Mutations in an antibody Fv modelled against a DUF615 domain-containing protein

The starting design is an antibody Fv directed at a DUF615 domain-containing protein from Haliea sp. All structures and binding outcomes here come from computation, and none has been measured. Residues are numbered sequentially along each chain, not by an antibody numbering scheme.

Target: MGKRNRARVAEADEPRPSKSARKRHMTALQELGEALTLLSDRQLAAVPLDDERLSLAVREARRIRQHGAKRRHLQYIGKLMRDIDATPIAEAVDKLDSPPPGLHKLMLYWREESAGDAVSSGDAWED

Starting design: VH: EVQLEESGPELVKPGASVKISCKASGYKLTRGPINWLRQKPGQGLEWIGWVVTSGTYYNEKFKDKATLTADTSSSIVYMHLSSLTSDDNAVYFCTRFDFKKYKSYWGEGTLLTVSS VL: DILMTQTPLSLPVSLGDQASISCRSSQSLDDYGGDYDLEWYLQKPGQSPTLLIYKASNRRSGVPDRFSGSGSGTDFTLKISRVEAEDLGVYYCFQGASLPLTFGAGTKLEVK

Here is the predicted structure of the unmutated complex.
Amino acid sequence: MGKRNRARVAEADEPRPSKSARKRHMTALQELGEALTLLSDRQLAAVPLDDERLSLAVREARRIRQHGAKRRHLQYIGKLMRDIDATPIAEAVDKLDSPPPGLHKLMLYWREESAGDAVSSGDAWED
Amino acid sequence: EVQLEESGPELVKPGASVKISCKASGYKLTRGPINWLRQKPGQGLEWIGWVVTSGTYYNEKFKDKATLTADTSSSIVYMHLSSLTSDDNAVYFCTRFDFKKYKSYWGEGTLLTVSS
Amino acid sequence: DILMTQTPLSLPVSLGDQASISCRSSQSLDDYGGDYDLEWYLQKPGQSPTLLIYKASNRRSGVPDRFSGSGSGTDFTLKISRVEAEDLGVYYCFQGASLPLTFGAGTKLEVK
Repeated sequence: MGKRNRARVAEADEPRPSKSARKRHMTALQELGEALTLLSDRQLAAVPLDDERLSLAVREARRIRQHGAKRRHLQYIGKLMRDIDATPIAEAVDKLDSPPPGLHKLMLYWREESAGDAVSSGDAWED
Repeated sequence: EVQLEESGPELVKPGASVKISCKASGYKLTRGPINWLRQKPGQGLEWIGWVVTSGTYYNEKFKDKATLTADTSSSIVYMHLSSLTSDDNAVYFCTRFDFKKYKSYWGEGTLLTVSS
Repeated sequence: DILMTQTPLSLPVSLGDQASISCRSSQSLDDYGGDYDLEWYLQKPGQSPTLLIYKASNRRSGVPDRFSGSGSGTDFTLKISRVEAEDLGVYYCFQGASLPLTFGAGTKLEVK
């Protein structure tokens, strides 16, 4: 049963995160995306925004003055964050302002997530 | 230690083009942008643009004059300047900023002389 | 474009005097969590510029404490409490908040 390009020794289901953990993760993605819109253009260039849609959306957010339009645009950014690997982005932001006063709790979440991702991504999976 | 090494001085004729290089040693180009600046004799600093792995950004003033490229495998950034005139006489700097250390790294500058 | 206006453009001093250099931006720079991507550089003759102050008020490591930066919004100031000969040169303010990146025109600090 070890076919597939990522063969496994056993077909055990991975533990599913609780509904609370999934909600915290989605909130953390939204908050990270919003934090990107607070960076200067020079700071933002140091963040690995390889996704062109996300990069453009973050830069456009800075030009939106109307509160309702800005709020909708930030929600769009949050949706884009769900489609990418946010760990490198969080690491780059943490390096800019560590520990940042307004971002301390968010950076703690992502530091813990990076440690968990490193363990789960240890590639021993391909079982 | 991070170092930025620019190509040497250039003496060119009007109408020619030139390509200036900036080699980043001790650091990967993927870690942030390399900027190019111009300083005409006795004048201030002007930002030309930057290169990051996701693309290039230009000051509109230089959009028809400068083309920035990068070879990420060798960590070299290039600036091509076209249709040179005496107005392009200047020192050209490459520079990089590290937001963790709050440290700026500067090349020594490349003197460009366009002589009739 | 954010225009950075420095005053004065030339600042003659006697050594030991205090010097004060002003930088005003055409738009507020305080959009970034209360931090400013506003820097001060010194360029000595024949050299590349060197960073003195980052985030408007923080001295870079190794910069003497006679240099201080202050300000917020659109108005920023660099002060040198006792000018020494090694401080002579051209001072530039710089904003990294919004593309294109822009510098002030420079302030030449020179002996009277």

The Fv sits on the target segment from S40 to A45 and surrounds the side chain of R42. Heavy W50, F97 and F99 and light F94 and L101 supply nonpolar surface around this arginine, while light D37 and E39 form salt bridges with it. Light CDR-L3 hydrogen-bonds to target D41 and R42 through its backbone, and heavy P33 and W50 cover target A45. Each candidate is made from the parent sequence, the best design up to that point, and compared with it.

1. The first candidate combines heavy F99E with light L99N. Heavy F99 lies against target R42, Q43 and L96, and light L99 touches D41 and bonds to it through the backbone. Probably, the pair leaves the binder holding the target far less tightly, and it is not kept. No reliable complex is obtained. A carboxylate may be a poor substitute for a ring beside target L96, although the light mutation could also contribute.

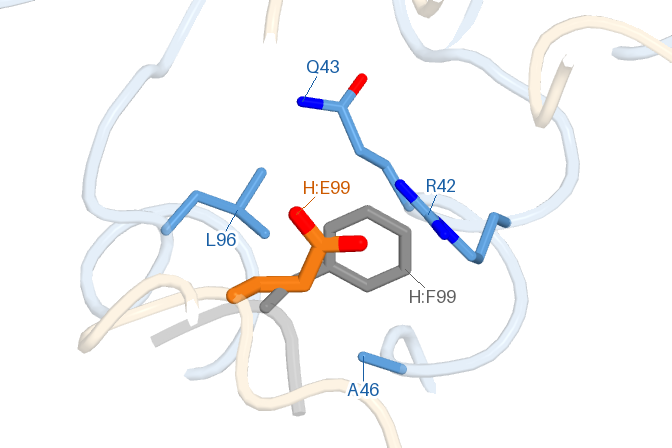
Heavy F99E is shown with target R42, Q43, A46 and L96, with the old side chain in gray, the new one in orange and target residues in blue. Dashes in these pictures mark polar contacts in a single prediction; the text counts only contacts that most of the models share.

2. Light A97L/S98E alters CDR-L3, where A97 makes backbone hydrogen bonds to target D41 and R62, and light S98 only grazes those residues. Predicted affinity holds about steady, and the parent sequence stays. L97 keeps the D41 bond and leans on target S40, but the R62 bond goes, as does the packing of light D37 against S40. E98 hardly reaches the target. Gains and losses may roughly cancel.

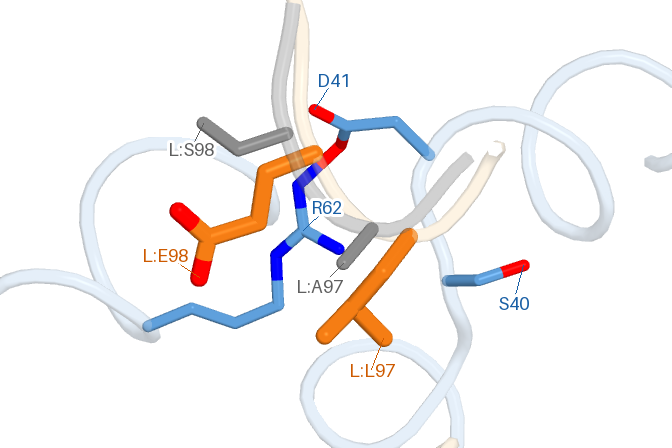
Light A97L/S98E is shown with target S40, D41 and R62.

3. Heavy F99W is paired with light Y32T, changing the ring that meets target R42, Q43 and L96 and the tyrosine that rests on R62. Under these mutations, computed binding is much worse, and both are dropped. The model cannot place the Fv with confidence. Tryptophan may be too bulky for its site, or the lost tyrosine contact may matter.

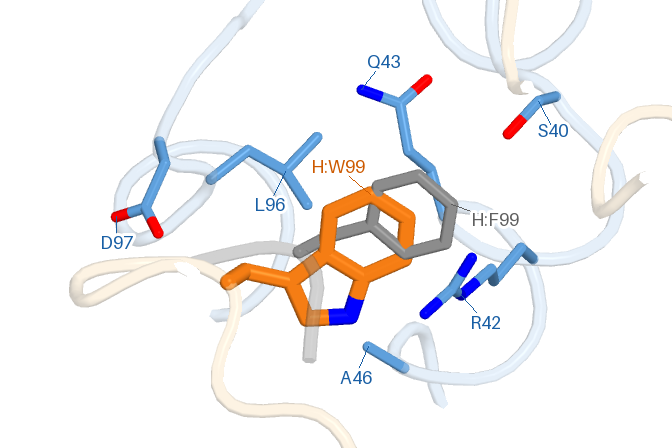
Heavy F99W is shown with target S40, R42, Q43, A46, L96 and D97.

4. Light G96A/A97N replaces two residues whose backbones bond to the target, G96 to R42 and A97 to D41 and R62. With this pair, the binder is predicted to hold the target about as firmly, so the parent sequence is retained. A96 touches R42 but lacks the glycine's hydrogen bond, while N97 preserves the bonds of A97, plausibly because they need no particular side chain. Light Y32 leaves R62, and light D37 loses its R42 salt bridge and S40 packing, at no evident net cost.

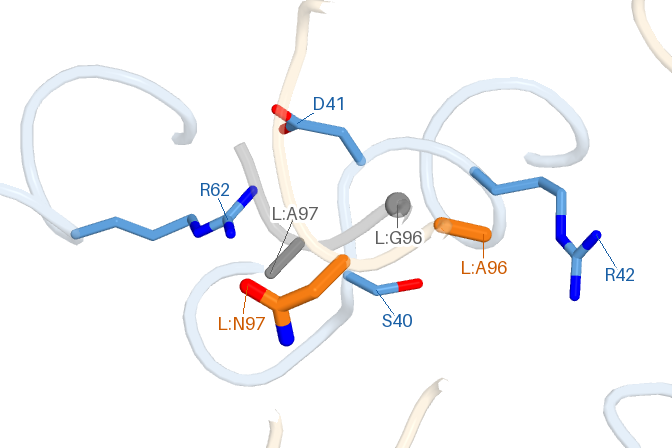
Light G96A/A97N is shown with target S40, D41, R42 and R62.

5. Heavy F97Y accompanies light L99E. F97 flanks target R42, and L99 has side-chain and backbone contacts with D41. Probably, the pair leaves the binder gripping the target more tightly, and this candidate becomes the parent sequence. Y97 stays against R42. E99 retains the D41 contacts and adds a salt bridge to target R59, which may outweigh the repulsion from D41. Heavy P33, W50 and V52 also gain contacts with target A46, D41 and A45, respectively. Neither mutation can be credited alone.

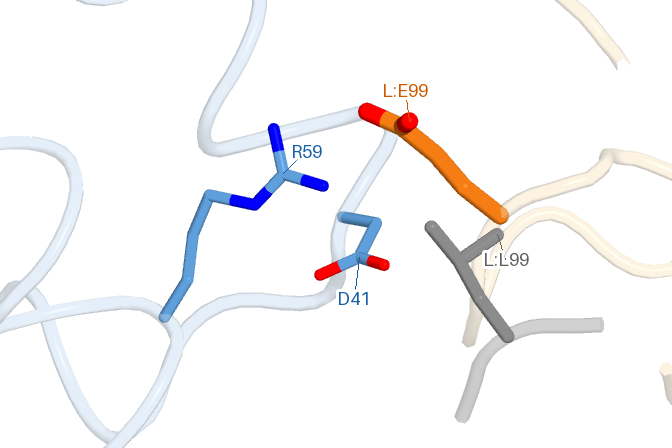
Light L99E is shown with target D41 and R59.

6. The binder is next modified through heavy W50D and light Y32V. W50 spans target D41, R42 and A45, and Y32 now lies against L39. Predicted affinity falls sharply, and the candidate is discarded. No dependable binding arrangement emerges. Aspartate removes a broad nonpolar surface and would put negative charge near target D41, a plausible cause, though the valine's share is unknown.

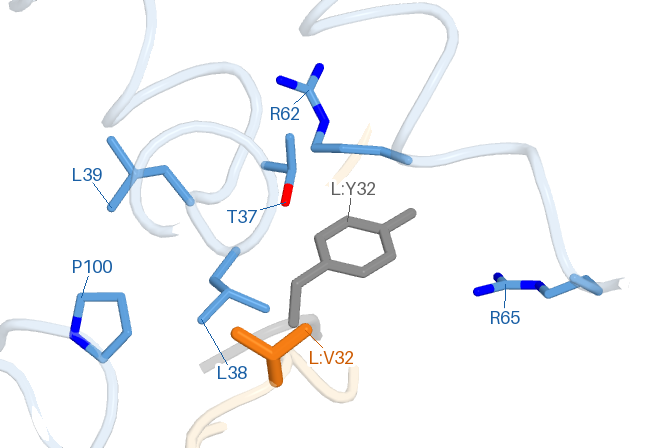
Light Y32V is laid onto the parent's pose, with target T37, L38, L39, R62, R65 and P100.

7. Heavy R31K/V52R changes CDR-H1 and CDR-H2. R31 sits near the like charge of target K95 and forms a salt bridge with D123, while V52 touches A45. Under these mutations, modelled binding is better, and both are carried forward. K31 remains near K95 without the salt bridge. R52 hydrogen-bonds to the backbone of target A45 and A46 and contacts P48, and heavy S54 gains a bond to target D50, although heavy W50 loses touch with D41 and R42. Carbonyls at a helix end suit an arginine donor, so R52 is the likelier contributor, but it is not tested alone.

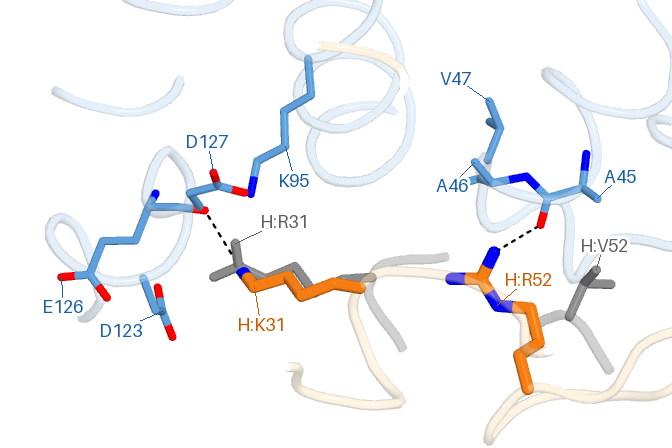
Heavy R31K/V52R is shown with target A45, A46, V47, K95, D123, E126 and D127.

8. Light E39A/E99W replaces two glutamates. E39 pairs with target R42, and E99 pairs with R59 while contacting D41. With these changes, the binder is expected to hold the target much less firmly, and the parent sequence stands. The predicted complex is too uncertain to interpret. Removing the charge partners of both arginines could explain the result, as could the bulk of tryptophan beside D41.

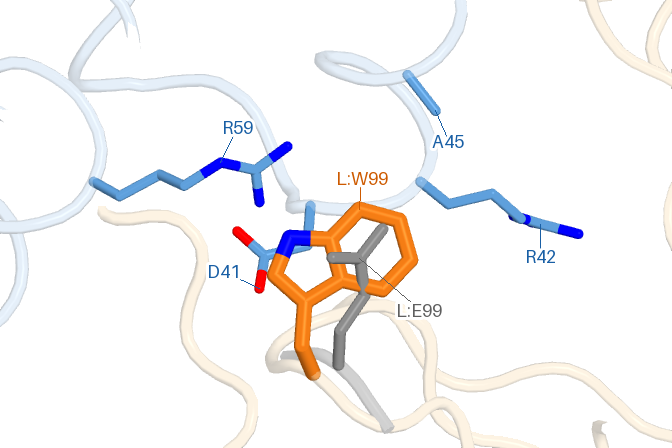
Light E99W is laid onto the parent's pose, with target D41, R42, A45 and R59.

9. This candidate carries light K55T/G96Q/S98K. K55 hydrogen-bonds to the target's S98, G96 bonds backbone to backbone with D41 and R42, and the light chain's own S98 skims D41. Probably, the three leave the binder far weaker against the target, and none is kept. No trustworthy structure results. Position 96 lies close against the target and has accepted alanine, so glutamine may simply be too large, but the other mutations cannot be excluded.

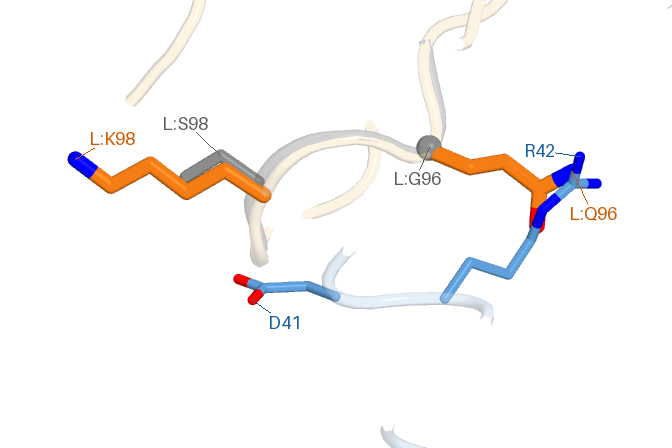
Light G96Q/S98K is laid onto the parent's pose, with target D41 and R42.

10. Light F94E/E99K changes a ring beside target R42 and the glutamate that touches D41 and bridges to R59. Computed affinity drops steeply, and the pair is set aside. The model finds no convincing placement. Lysine would face R59 with a like charge, and E94 would put a carboxylate in a probably sheltered site. Either could outweigh any attraction to D41 or R42.

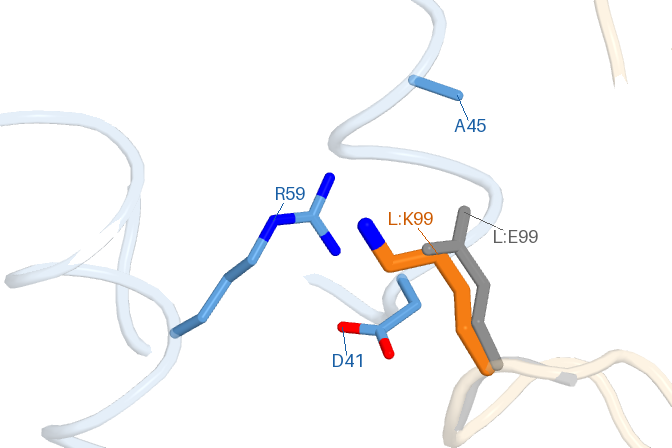
Light E99K is laid onto the parent's pose, with target D41, A45 and R59.

11. Light Y32T/F94L shrinks two aromatic residues, Y32 now against target L38 and F94 against R42. Under these mutations, predicted binding is essentially unaffected, and the parent sequence remains. T32 only brushes target L38, L39, S40 and R62, and L94 makes marginal contact with R42. Neither ring therefore seems essential. This points toward heavy F99W as the cause in candidate 3, which also carried Y32T, although the parent differs.

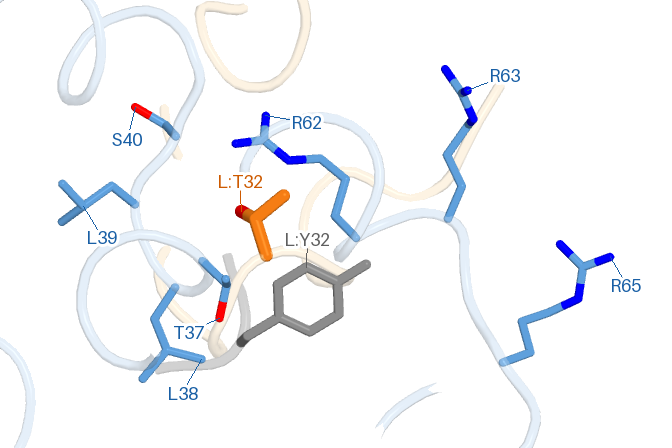
Light Y32T is shown with target T37, L38, L39, S40, R62, R63 and R65.

12. Heavy F99L is combined with light G96A. F99 contacts target R42, Q43, A46 and L96, and G96 bonds to the backbone of D41 and R42. With this pair, the binder is modelled as holding the target about as firmly, and it is not adopted. Heavy L99 reaches only Q43, while A96 keeps the R42 bond and adds side-chain contact there. Light D37 loses its hold on S40 and R42, but light Y32 gains interactions with target Q43 and S98, which may compensate. A moderately sized nonpolar residue appears sufficient at heavy 99.

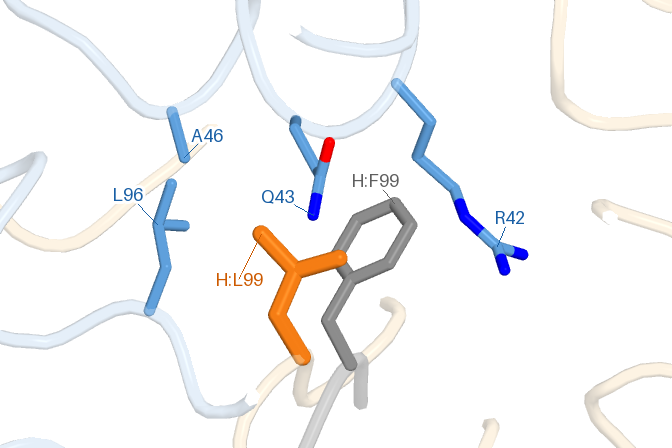
Heavy F99L is shown with target R42, Q43, A46 and L96.

13. Heavy W50M/Y97I is joined by light D37L. W50 covers target A45, Y97 flanks R42, and D37 hydrogen-bonds to S40 and forms a salt bridge with R42. Probably, these mutations leave the binder attached much less tightly, and they are dropped. No credible complex is produced. Candidates 4 and 12 lose the D37 salt bridge without evident net harm, so removal of the heavy-chain rings is the more suggestive cause, though leucine at light 37 may itself fit badly.

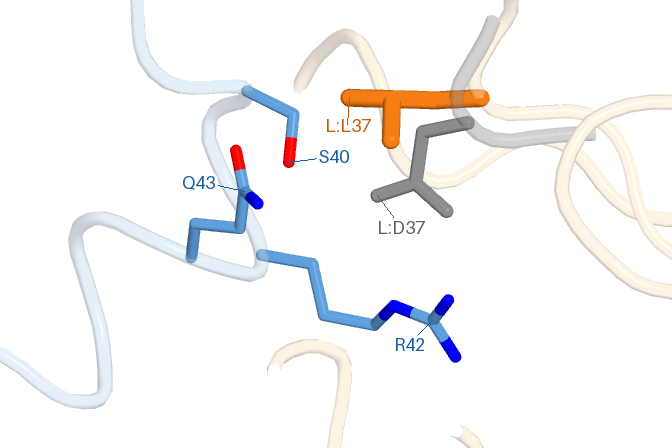
Light D37L is laid onto the parent's pose, with target S40, R42 and Q43.

14. Heavy Y102H comes with light G96A/A97L. Y102 touches and hydrogen-bonds to target D97, G96 bonds to the backbone of D41 and R42, and A97 to that of D41. Predicted affinity rises, and this candidate becomes the parent sequence. H102 stays against D97 without the hydrogen bond. A96 and L97 keep backbone bonds to R42 and D41, respectively, and add packing against R42 and S40, while light D37 loses its contacts. A snugger CDR-L3 may help, but each light mutation has appeared in a neutral candidate, and the contacts do not settle the cause.

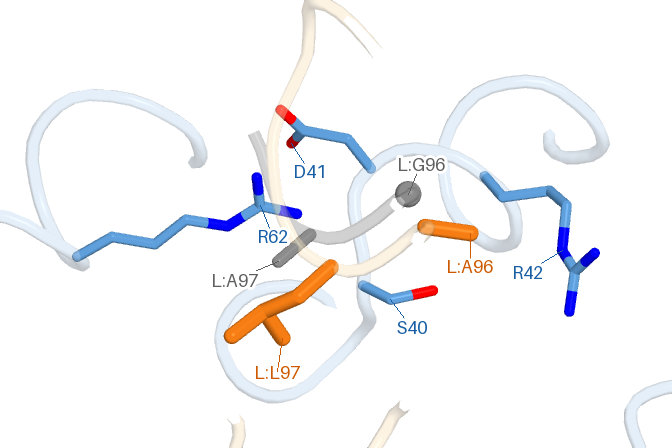
Light G96A/A97L is shown with target S40, D41, R42 and R62.

Candidate 14 is the best design overall, carrying heavy R31K/V52R/F97Y/Y102H and light G96A/A97L/L99E. It is predicted to bind far better than the starting design, and its interface is modelled with moderate confidence.

Final design: VH: EVQLEESGPELVKPGASVKISCKASGYKLTKGPINWLRQKPGQGLEWIGWVRTSGTYYNEKFKDKATLTADTSSSIVYMHLSSLTSDDNAVYFCTRYDFKKHKSYWGEGTLLTVSS VL: DILMTQTPLSLPVSLGDQASISCRSSQSLDDYGGDYDLEWYLQKPGQSPTLLIYKASNRRSGVPDRFSGSGSGTDFTLKISRVEAEDLGVYYCFQALSEPLTFGAGTKLEVK

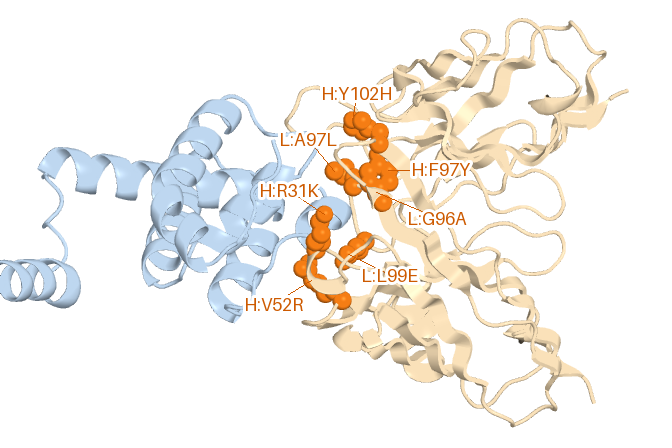
The whole final complex is shown with the target in pale blue, the binder in pale orange and the side chains that differ from the start as orange spheres.

The predictions favor a binder that encloses target R42, with a ring at heavy 97, phenylalanine or leucine at heavy 99 and glutamate at light 39. They favor backbone pairing of CDR-L3 with target D41 and R42, with glycine or alanine at light 96 and room for leucine at light 97. Glutamate is favored at light 99, although its R59 salt bridge is absent from the final model. Around target A45 and A46, the preferred combination is proline at heavy 33, tryptophan at heavy 50 and arginine at heavy 52. Heavy K100 and H102 and light K55 extend the interface to target D94, K95 and D97, while light 32 and 94 tolerate smaller uncharged residues.

The changes to avoid, all inferred from combined mutations, are acidic residues at heavy 50, heavy 99 or light 94, tryptophan at position 99 of either chain, lysine at light 99 and a long side chain at light 96. The predictions also argue against removing light E39 or the rings at heavy 50 and 97.